The site on this target, a globin from a Halobacteriovoraceae bacterium, posed a problem of mixed chemistry. Across its helices and loops, leucines and aromatic rings lay among lysines and arginines, so a partner had to cover greasy surface without stranding polar groups away from water.

Target sequence: MKEALKRLFKPKKPVNLYLMLGEEQGIKKLVNDFYTQMENDPKARECLLVHELDEGRVTQEAKDKLFYFLSGWLGGPNLFVQKFGHPMMRKRHLHVKITEVEKKQWLYCMQHALDKTKLKKSQKQQMLNSFTALAMRIQNH

Starting minibinder, 82 residues: MKLKESDYKLTEEELDALDDFFIRYQMAAMKAGDKDLYNYTTSIKMATSIALQPDGPYSIEERAEVVKNFREIRAELEAENQ

Modelled complex:
């Protein structure tokens, strides 16, 4: 089982972004700060508007789903798979237009959320590299 | 020098196949209660995704190695299903 994974890639140093960010509580804070930025900043309006909104705010259900997904994406428990099965992130977004604009605004909000952490600059860049890889998978236009 | 873009960049179809590859391992680990395999799979998935992006921290040669290894693994799995 592990032999195919070892053949695919052997990272030079262990990278566990979930632990780096402070595990469950760290990711919950990141998600909350991320959506607070998106909800309040006109520079993220296009990205905000692809979400279902309740009185101008992203629903708690959507915030919870991002938390579940990011836990697994960053190297922690894959709570999304545990609750909902295969995420199919690209397929889940096919019915929503996600362009370079929405991608850039998404990453803009994530940068702001990371700036509110105690992470070092190099750690923030590692986090952004991971989130950029995710955002590139979701962009469909 | 000798590397073409197709040697270090997966197609979109191949990226979907890579996602499916990782999810299969994660689901098998969950079914078996194998927390170590689950965590290892998640660690490799994250490192691979970072390595394959254009401005990431890994060299073009390291990216090409990942692409080559995935294509070989995928071809072996497809041959086993015939």
């Amino acid at each position: 089982m592990k032999e195919a994974l070892k053949r695919l890639f052997k990272p030079k140093k262990p990278v566990n972004l979930y632990l780096m960010l402070g595990e469950e509580q760290g990711i919950k804070k990141l998600v909350n700060d991320f959506y607070t930025q998106m909800e309040n900043d006109p520079k993220a309006r296009e990205c905000l508007l692809v979400h279902e909104l309740d009185e101008g705010r992203v629903t708690q259900e959507a915030k919870d789903k991002l938390f579940y997904f990011l836990s697994g994406w960053l190297g922690g428990p894959n709570l999304f798979v545990q609750k909902f099965g295969h995420p199919m992130m690209r397929k889940r977004h096919l019915h929503v237009k996600i362009t370079e604009v929405e991608k850039k605004q998404w990453l803009y909000c994530m940068q702001h959320a990371l700036d509110k952490t105690k992470l070092k600059k190099s750690q923030k860049q590692q986090m952004l590299n991971s989130f950029t890889a995710l955002a590139m998978r979701i962009q469909n236009h | 020098m000798k590397l073409k873009e197709s040697d270090y960049k997966l197609t979109e179809e191949e990226l979907d196949a890579l996602d499916d590859f990782f999810i299969r391992y994660q689901m098998a680990a969950m079914k078996a209660g194998d927390k170590d395999l689950y965590n290892y799979t998640t660690s490799i998935k994250m490192a691979t995704s970072i390595a394959l992006q254009p401005d990431g921290p890994y060299s073009i040669e390291e990216r090409a190695e990942v692409v080559k290894n995935f294509r070989e693994i995928r071809a072996e799995l497809e041959a086993e299903n015939q």

All structures and binding outcomes here were computed, and none was measured in an experiment. A script chose the changes, and each mutant was built on and compared with the incumbent, the best design so far. Residues belong to the binder unless identified as the target's.

## Mutant 1: position 19

The change was D to A at position 19, in the first helix. The starting design could not be placed reliably on the target, so D19 had no assignable partners. With alanine, the target was predicted to find the binder a looser partner. Placement stayed uncertain, leaving the cost of removing the carboxylate unexplained.

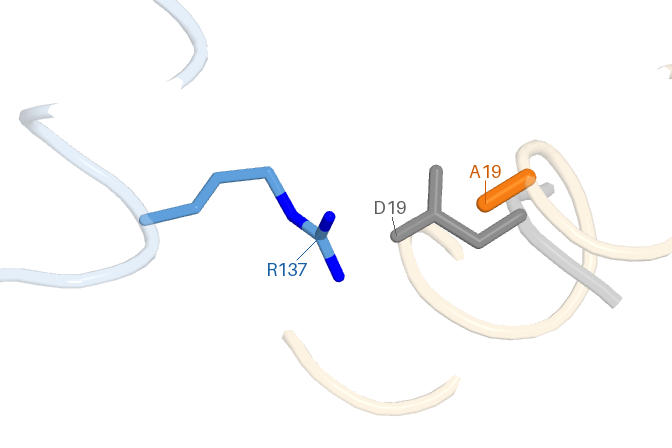
D to A at position 19 is shown with target R137, the old side chain in gray, the new one in orange and the target in blue. Dashes in these pictures mark polar contacts in a single prediction; the text goes by what most predictions agree on, which may be fewer bonds.

## Mutant 2: position 42

T to S at position 42 removed a methyl group from a second-helix residue whose contacts were unknown. The modelled interface bound about as well as before. Serine kept the hydroxyl, no dependable binding geometry emerged, and the starting design remained the incumbent.

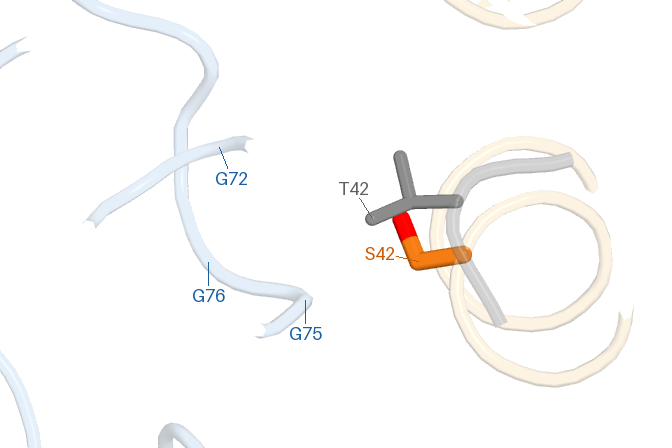
T to S at position 42 is shown with target G72, G75 and G76.

## Mutant 3: positions 21 and 27

F to Y at position 21 came with M to L at position 27, both in the first helix and without established partners. Predicted binding strength seemed level with the incumbent's. These conservative changes left the binder's orientation unresolved and were not kept.

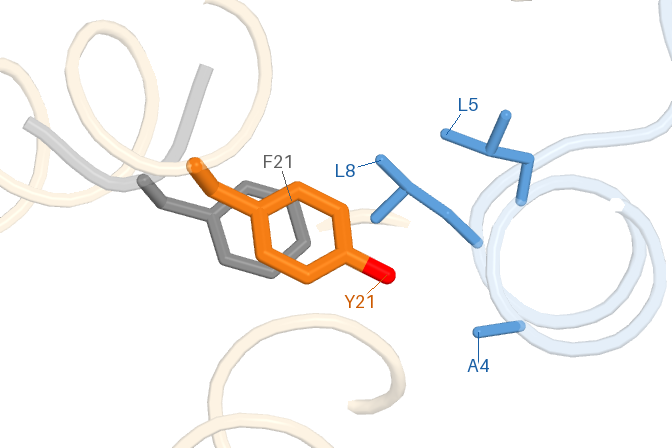
F to Y at position 21 is shown with target A4, L5 and L8.

## Mutant 4: position 22

F to K at position 22 replaced a first-helix ring, its contacts undetermined, with a flexible cation. The modelled complex seemed more loosely bound. Loss of hydrophobic surface was a plausible cause, though there was no trustworthy structure to check it against.

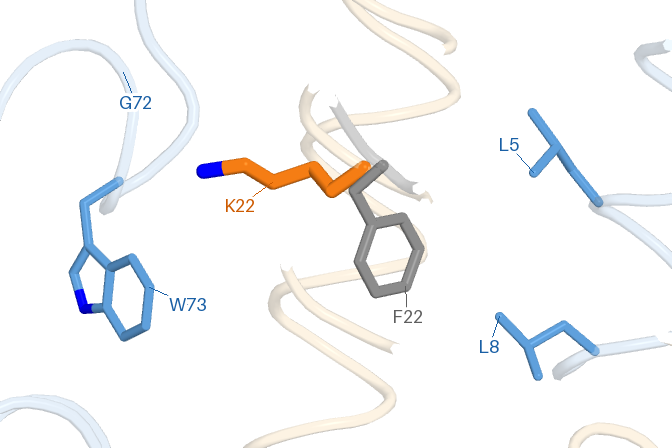
F to K at position 22 is shown with target L5, L8, G72 and W73.

## Mutant 5: positions 20 and 51

D to E at position 20, in the first helix, accompanied A to R at position 51, in the second. Neither original residue had known contacts. The target was expected to find this mutant a looser partner. Arginine was the more drastic substitution, but placement remained unreliable and neither change could be blamed alone.

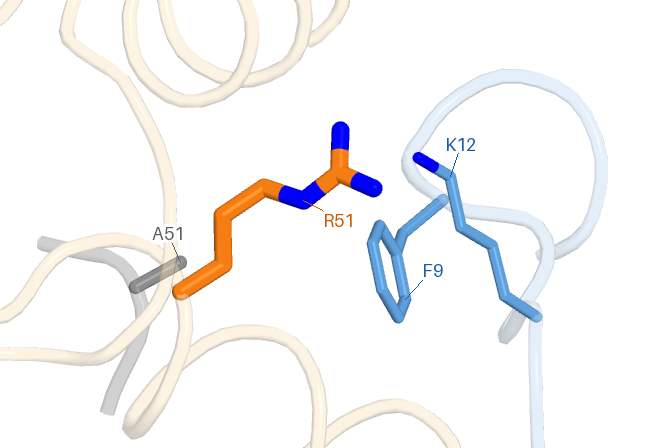
A to R at position 51 is shown with target F9 and K12.

## Mutant 6: position 66

V to Y at position 66 enlarged a third-helix residue whose target neighbors were not established. The interface was predicted to bind worse. The ring may have been too bulky, although the complex was too uncertain to show this.

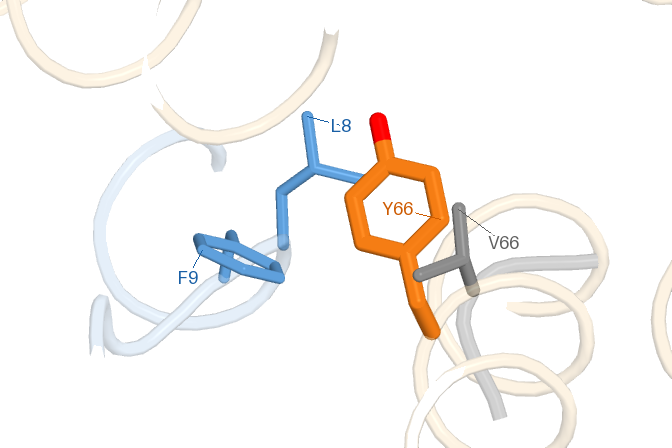
V to Y at position 66 is shown with target L8 and F9.

## Mutant 7: position 46

M to F at position 46 exchanged a flexible second-helix side chain, with no assignable contacts, for a rigid ring. Computed binding strength seemed about the same. The binder still had no settled orientation, and the starting design stayed the incumbent.

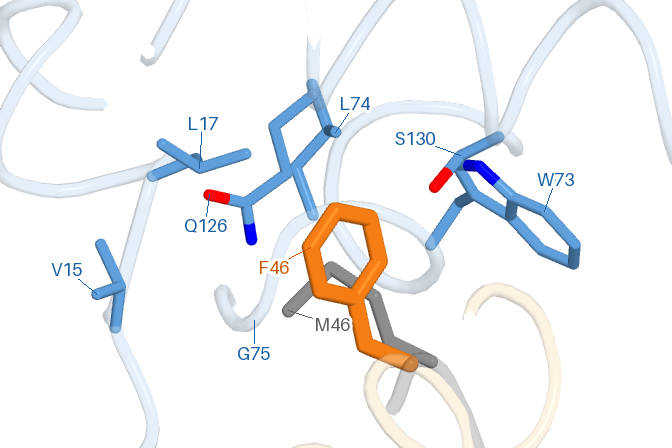
M to F at position 46 is shown with target V15, L17, W73, L74 and their neighbors.

## Mutant 8: positions 42 and 45

T to N at position 42 and K to R at position 45 altered neighboring turns of the second helix, where neither old residue had defined partners. The modelled complex seemed more tightly bound, and this mutant became the incumbent.

The binder now took a well-defined position. N42 hydrogen-bonded to the backbone of target G72 and rested against target G75, while R45 lay against target W73 and bonded to its backbone. Amide and guanidinium groups are good donors for exposed carbonyls, which may have fixed the helix in place. The credit belonged to the pair, since neither change was tried alone.

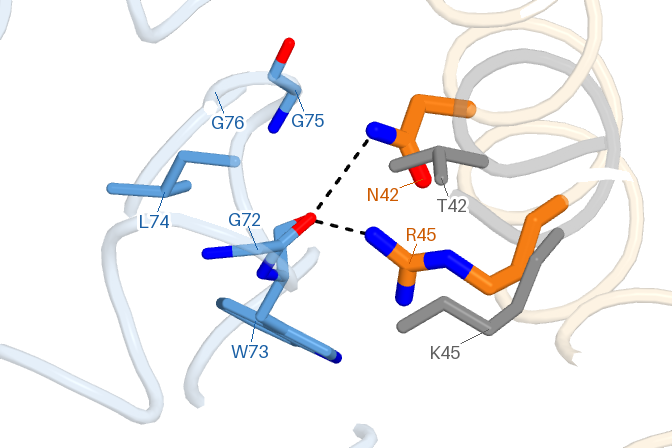
T to N at position 42 and K to R at position 45 are shown with target G72 through G76.

## Mutant 9: positions 16 and 37

D to W at position 16 came with L to I at position 37. In the first helix, D16 had formed salt bridges with target R90 and R137; in the second, L37 had touched target M1 and K2. The target was predicted to find this an essentially unchanged partner, and neither change was kept.

W16 lay against target M89 and both arginines, while I37 kept leucine's neighbors. E12 lost its salt bridge to target R90, but hydrogen bonds appeared from the L15 backbone to target R137 and from N42 to the target G76 backbone. The new contacts may have offset the lost charge pairs.

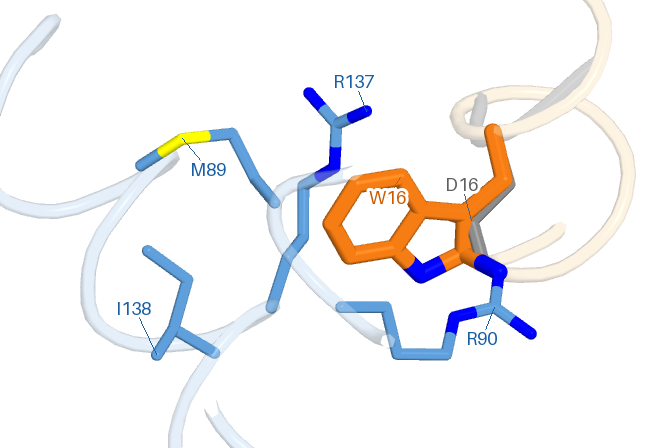
D to W at position 16 is shown with target M89, R90, R137 and I138, the old binder overlaid on the new pose.

## Mutant 10: position 66

V to Y at position 66 was tried again, now in an incumbent where the valine sat against target F9. The modelled interface bound worse. With tyrosine, the binder could no longer be placed reliably. The same change had now done harm in two backgrounds, suggesting little room for a large ring here.

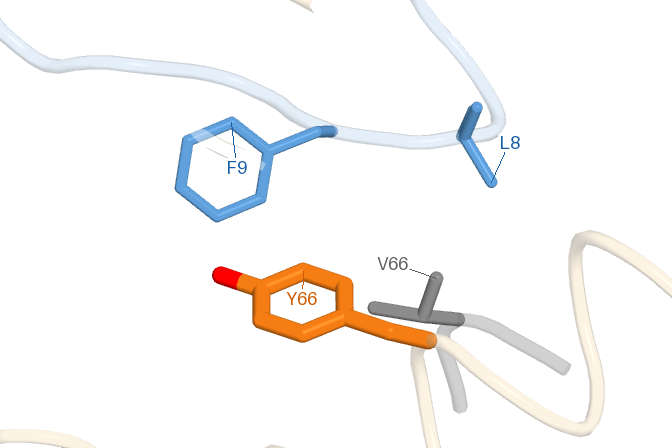
V to Y at position 66 is shown with target L8 and F9.

## Mutant 11: position 76

E to D at position 76 shortened a third-helix acid that formed a salt bridge with target R7. Predicted binding strength seemed level with that of the incumbent, which was retained. Aspartate made the same bridge, so the pairing apparently tolerated either length.

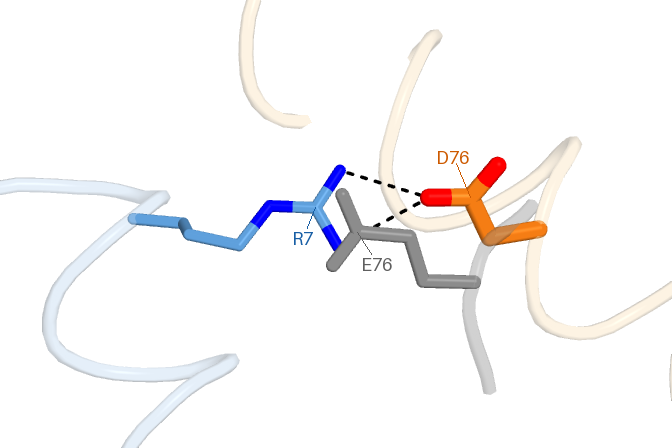
E to D at position 76 is shown with target R7.

## Mutant 12: positions 37 and 72

L to N at position 37 was combined with E to Q at position 72. L37 had leaned on target M1 and K2, while E72, in the third helix, only grazed target R7. The computed complex seemed about as tightly bound, and the incumbent stood.

N37 merely brushed target K2, Q72 stayed at the fringe of target R7, and M46 lost contact with target V15. Hydrophobic contact at the very start of the target chain appeared to contribute little.

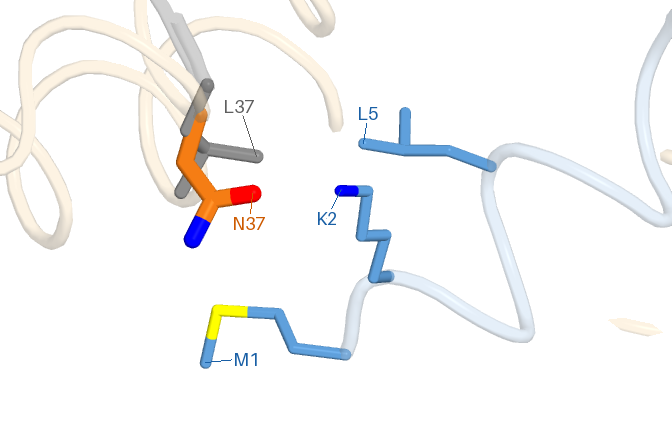
L to N at position 37 is shown with target M1, K2 and L5.

## Mutant 13: positions 25 and 46

Y to I at position 25 came with M to I at position 46. Y25, in the first helix, had touched target M1 and L5 and hydrogen-bonded to the former's backbone. M46 had reached target V15, L17 and L74. The target was expected to hold this mutant about as firmly as the incumbent, so it was not adopted.

I25 kept both neighbors without the hydrogen bond, and I46 reached only target L74. Other losses included the bond from Q26 to target N78. The contacts did not explain why this sparser interface fared no worse.

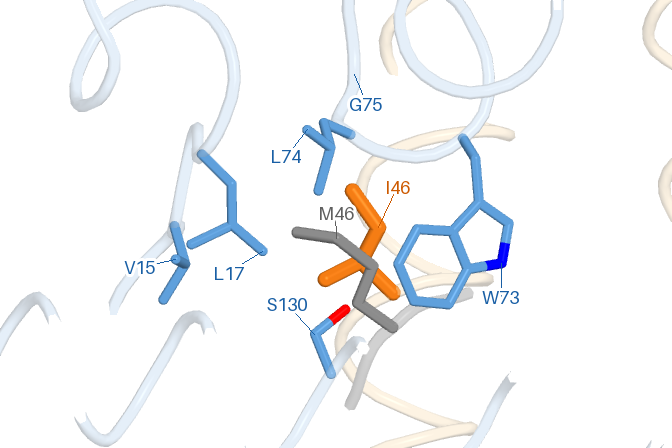
M to I at position 46 is shown with target V15, L17, L74 and their neighbors.

## Mutant 14: position 30

M to S at position 30 trimmed a first-helix residue that rested on target N78 and Q82. The interface was predicted to bind much as before, and methionine stayed. Serine made no lasting contact and M46 left target V15, but Q53 met target T132 and P54 met target M136, perhaps in compensation.

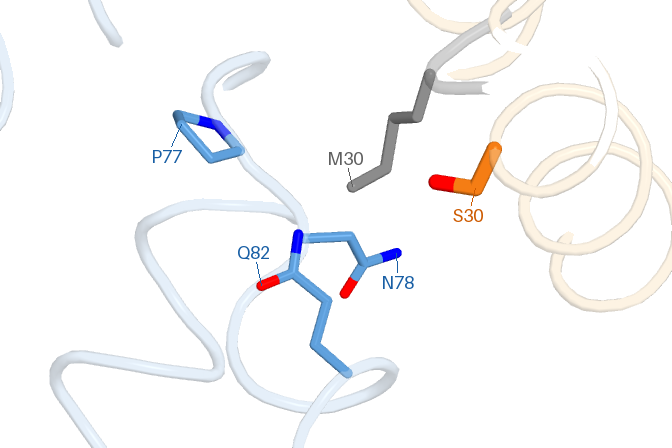
M to S at position 30 is shown with target P77, N78 and Q82.

## Mutant 15: position 23

I to E at position 23 put an acid in the first helix, where isoleucine had lain against target H86 and P87. Predicted binding strength seemed far higher, and this mutant became the incumbent.

E23 touched only target H86, but its neighbors rearranged around that loop. Q26 and M27 gained contact with the same histidine, and M30 reached target G85. Lost were the salt bridge from E12 to target R90, the bond from Q26 to target N78 and the contact of M27 with target V81. A flexible polar side chain may have suited the histidine better than a branched hydrocarbon, letting the helix settle against the loop. No salt bridge from E23 was seen, and the contacts only partly explained so large a gain.

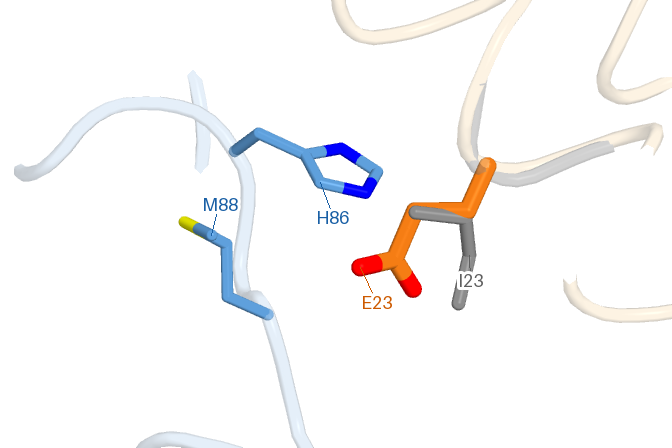
I to E at position 23 is shown with target H86 and M88, the old binder overlaid on the new pose.

## Mutant 16: position 38

Y to Q at position 38 replaced a second-helix ring that contacted target N78, V81 and H86 and hydrogen-bonded to that histidine. The modelled complex seemed more loosely bound.

Glutamine found no stable partner. Q26 also left target H86, and D16 lost its salt bridge to target R90, despite new contacts elsewhere from Y25 and M46. Tyrosine probably supplied both a broad surface and the reach to present its hydroxyl, which glutamine could not match.

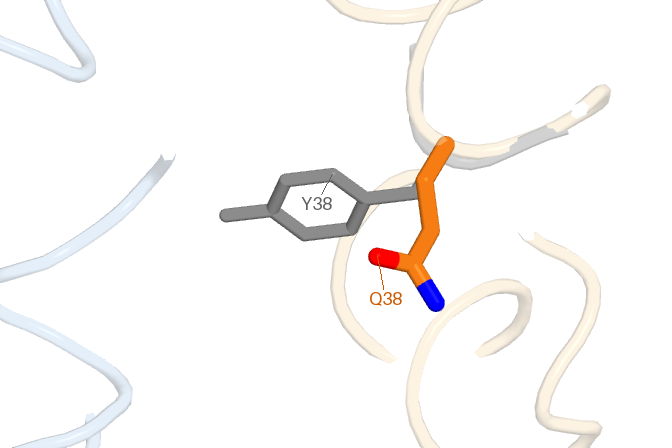
Y to Q at position 38 is shown with the old binder overlaid on the new pose and no target residue near enough to draw.

## Mutant 17: positions 19 and 48

D to Y at position 19 was paired with T to F at position 48. D19 had only skimmed target R90 and R137, as had T48, in the second helix, target L8 and F9. The target was predicted to find this a far looser partner.

Both rings made contact, Y19 with target A133 and R137, and F48 with target L8 and F9, and D20 gained a salt bridge to target R137. However, hydrogen bonds from Y25 to target M1 and from Q53 to target S130 disappeared, and Y58 left target P11. The added bulk may have shifted the binder, though neither change could be singled out.

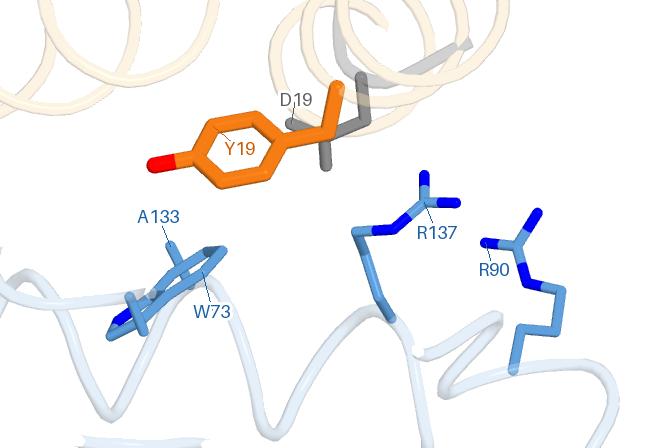
D to Y at position 19 is shown with target W73, R90, A133 and R137.

## Mutant 18: position 50

I to L at position 50 moved the branch point of a second-helix side chain that sat against target V15 and L17. The modelled interface bound better, and the change was carried forward.

Leucine kept both partners, and P57, in a binder loop, gained contact with target V15. Its shape may have fitted this hydrophobic patch more closely, and its greater preference for helices may also have helped.

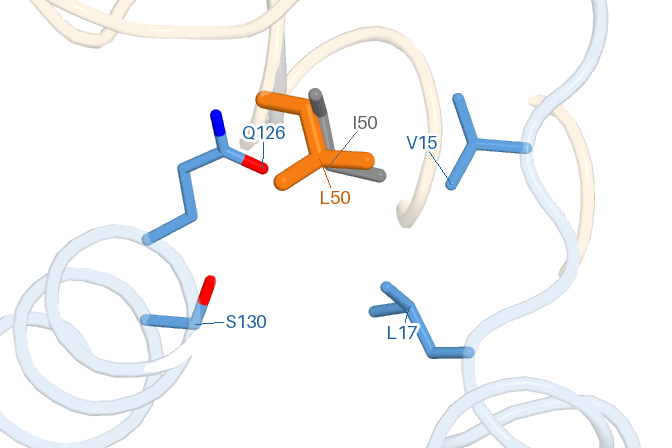
I to L at position 50 is shown with target V15, L17, Q126 and S130.

## Mutant 19: position 42

N to Y at position 42 replaced the amide that hydrogen-bonded to the backbone of target G72. Predicted binding strength seemed far lower than the incumbent's.

Tyrosine touched target G72, W73 and N78 but lacked that bond. R45 lost both its hydrogen bond and its packing with target W73, and M30 left target H86. The ring probably pushed the helix away from the target backbone. Threonine and serine had been interchangeable in the starting design, consistent with both being too short to bond as asparagine did.

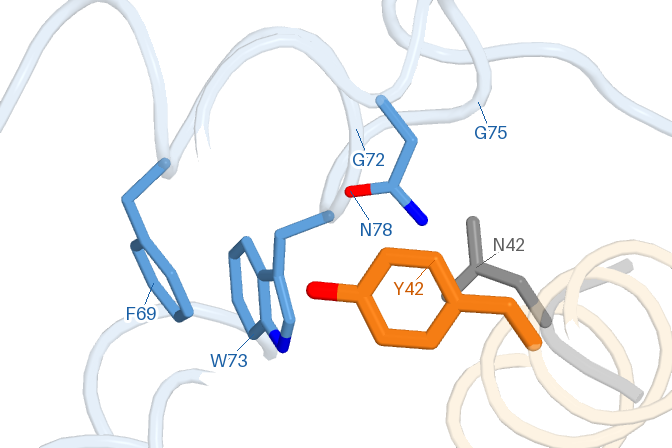
N to Y at position 42 is shown with target F69, G72, W73, G75 and N78.

## The best design and what the predictions favored

Mutant 18 was the best overall, predicted to bind far better than the start and with a well-defined interface. It carried I to E at position 23, T to N at position 42, K to R at position 45 and I to L at position 50.

Final sequence: MKLKESDYKLTEEELDALDDFFERYQMAAMKAGDKDLYNYTNSIRMATSLALQPDGPYSIEERAEVVKNFREIRAELEAENQ

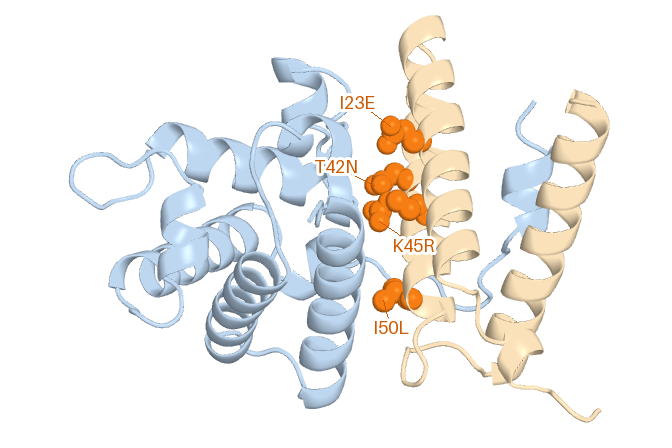
The final complex is shown with the target in pale blue, the binder in pale orange and side chains that differ from the start as orange spheres.

The predictions favored hydrogen-bond donors, N42 and R45, facing the backbone of target G72 and W73. Around target H86, they favored glutamate over isoleucine at position 23 and the ring and hydroxyl of Y38. Hydrophobic side chains covered two further patches: L50 met target V15 and L17, while F22 and the compact V66 covered target L5, L8 and F9. Aspartate seemed worth keeping at position 19, where it finally formed a salt bridge with target R137.

Positions 16, 25, 30, 37, 46, 72 and 76 tolerated the changes tried, several only in pairs. The predictions disfavored lysine at position 22, glutamine at 38, tyrosine at 42 or 66, paired rings at 19 and 48, and glutamate at 20 combined with arginine at 51. Overall, they favored well-placed polar groups and closely fitting hydrophobic shapes over added aromatic bulk.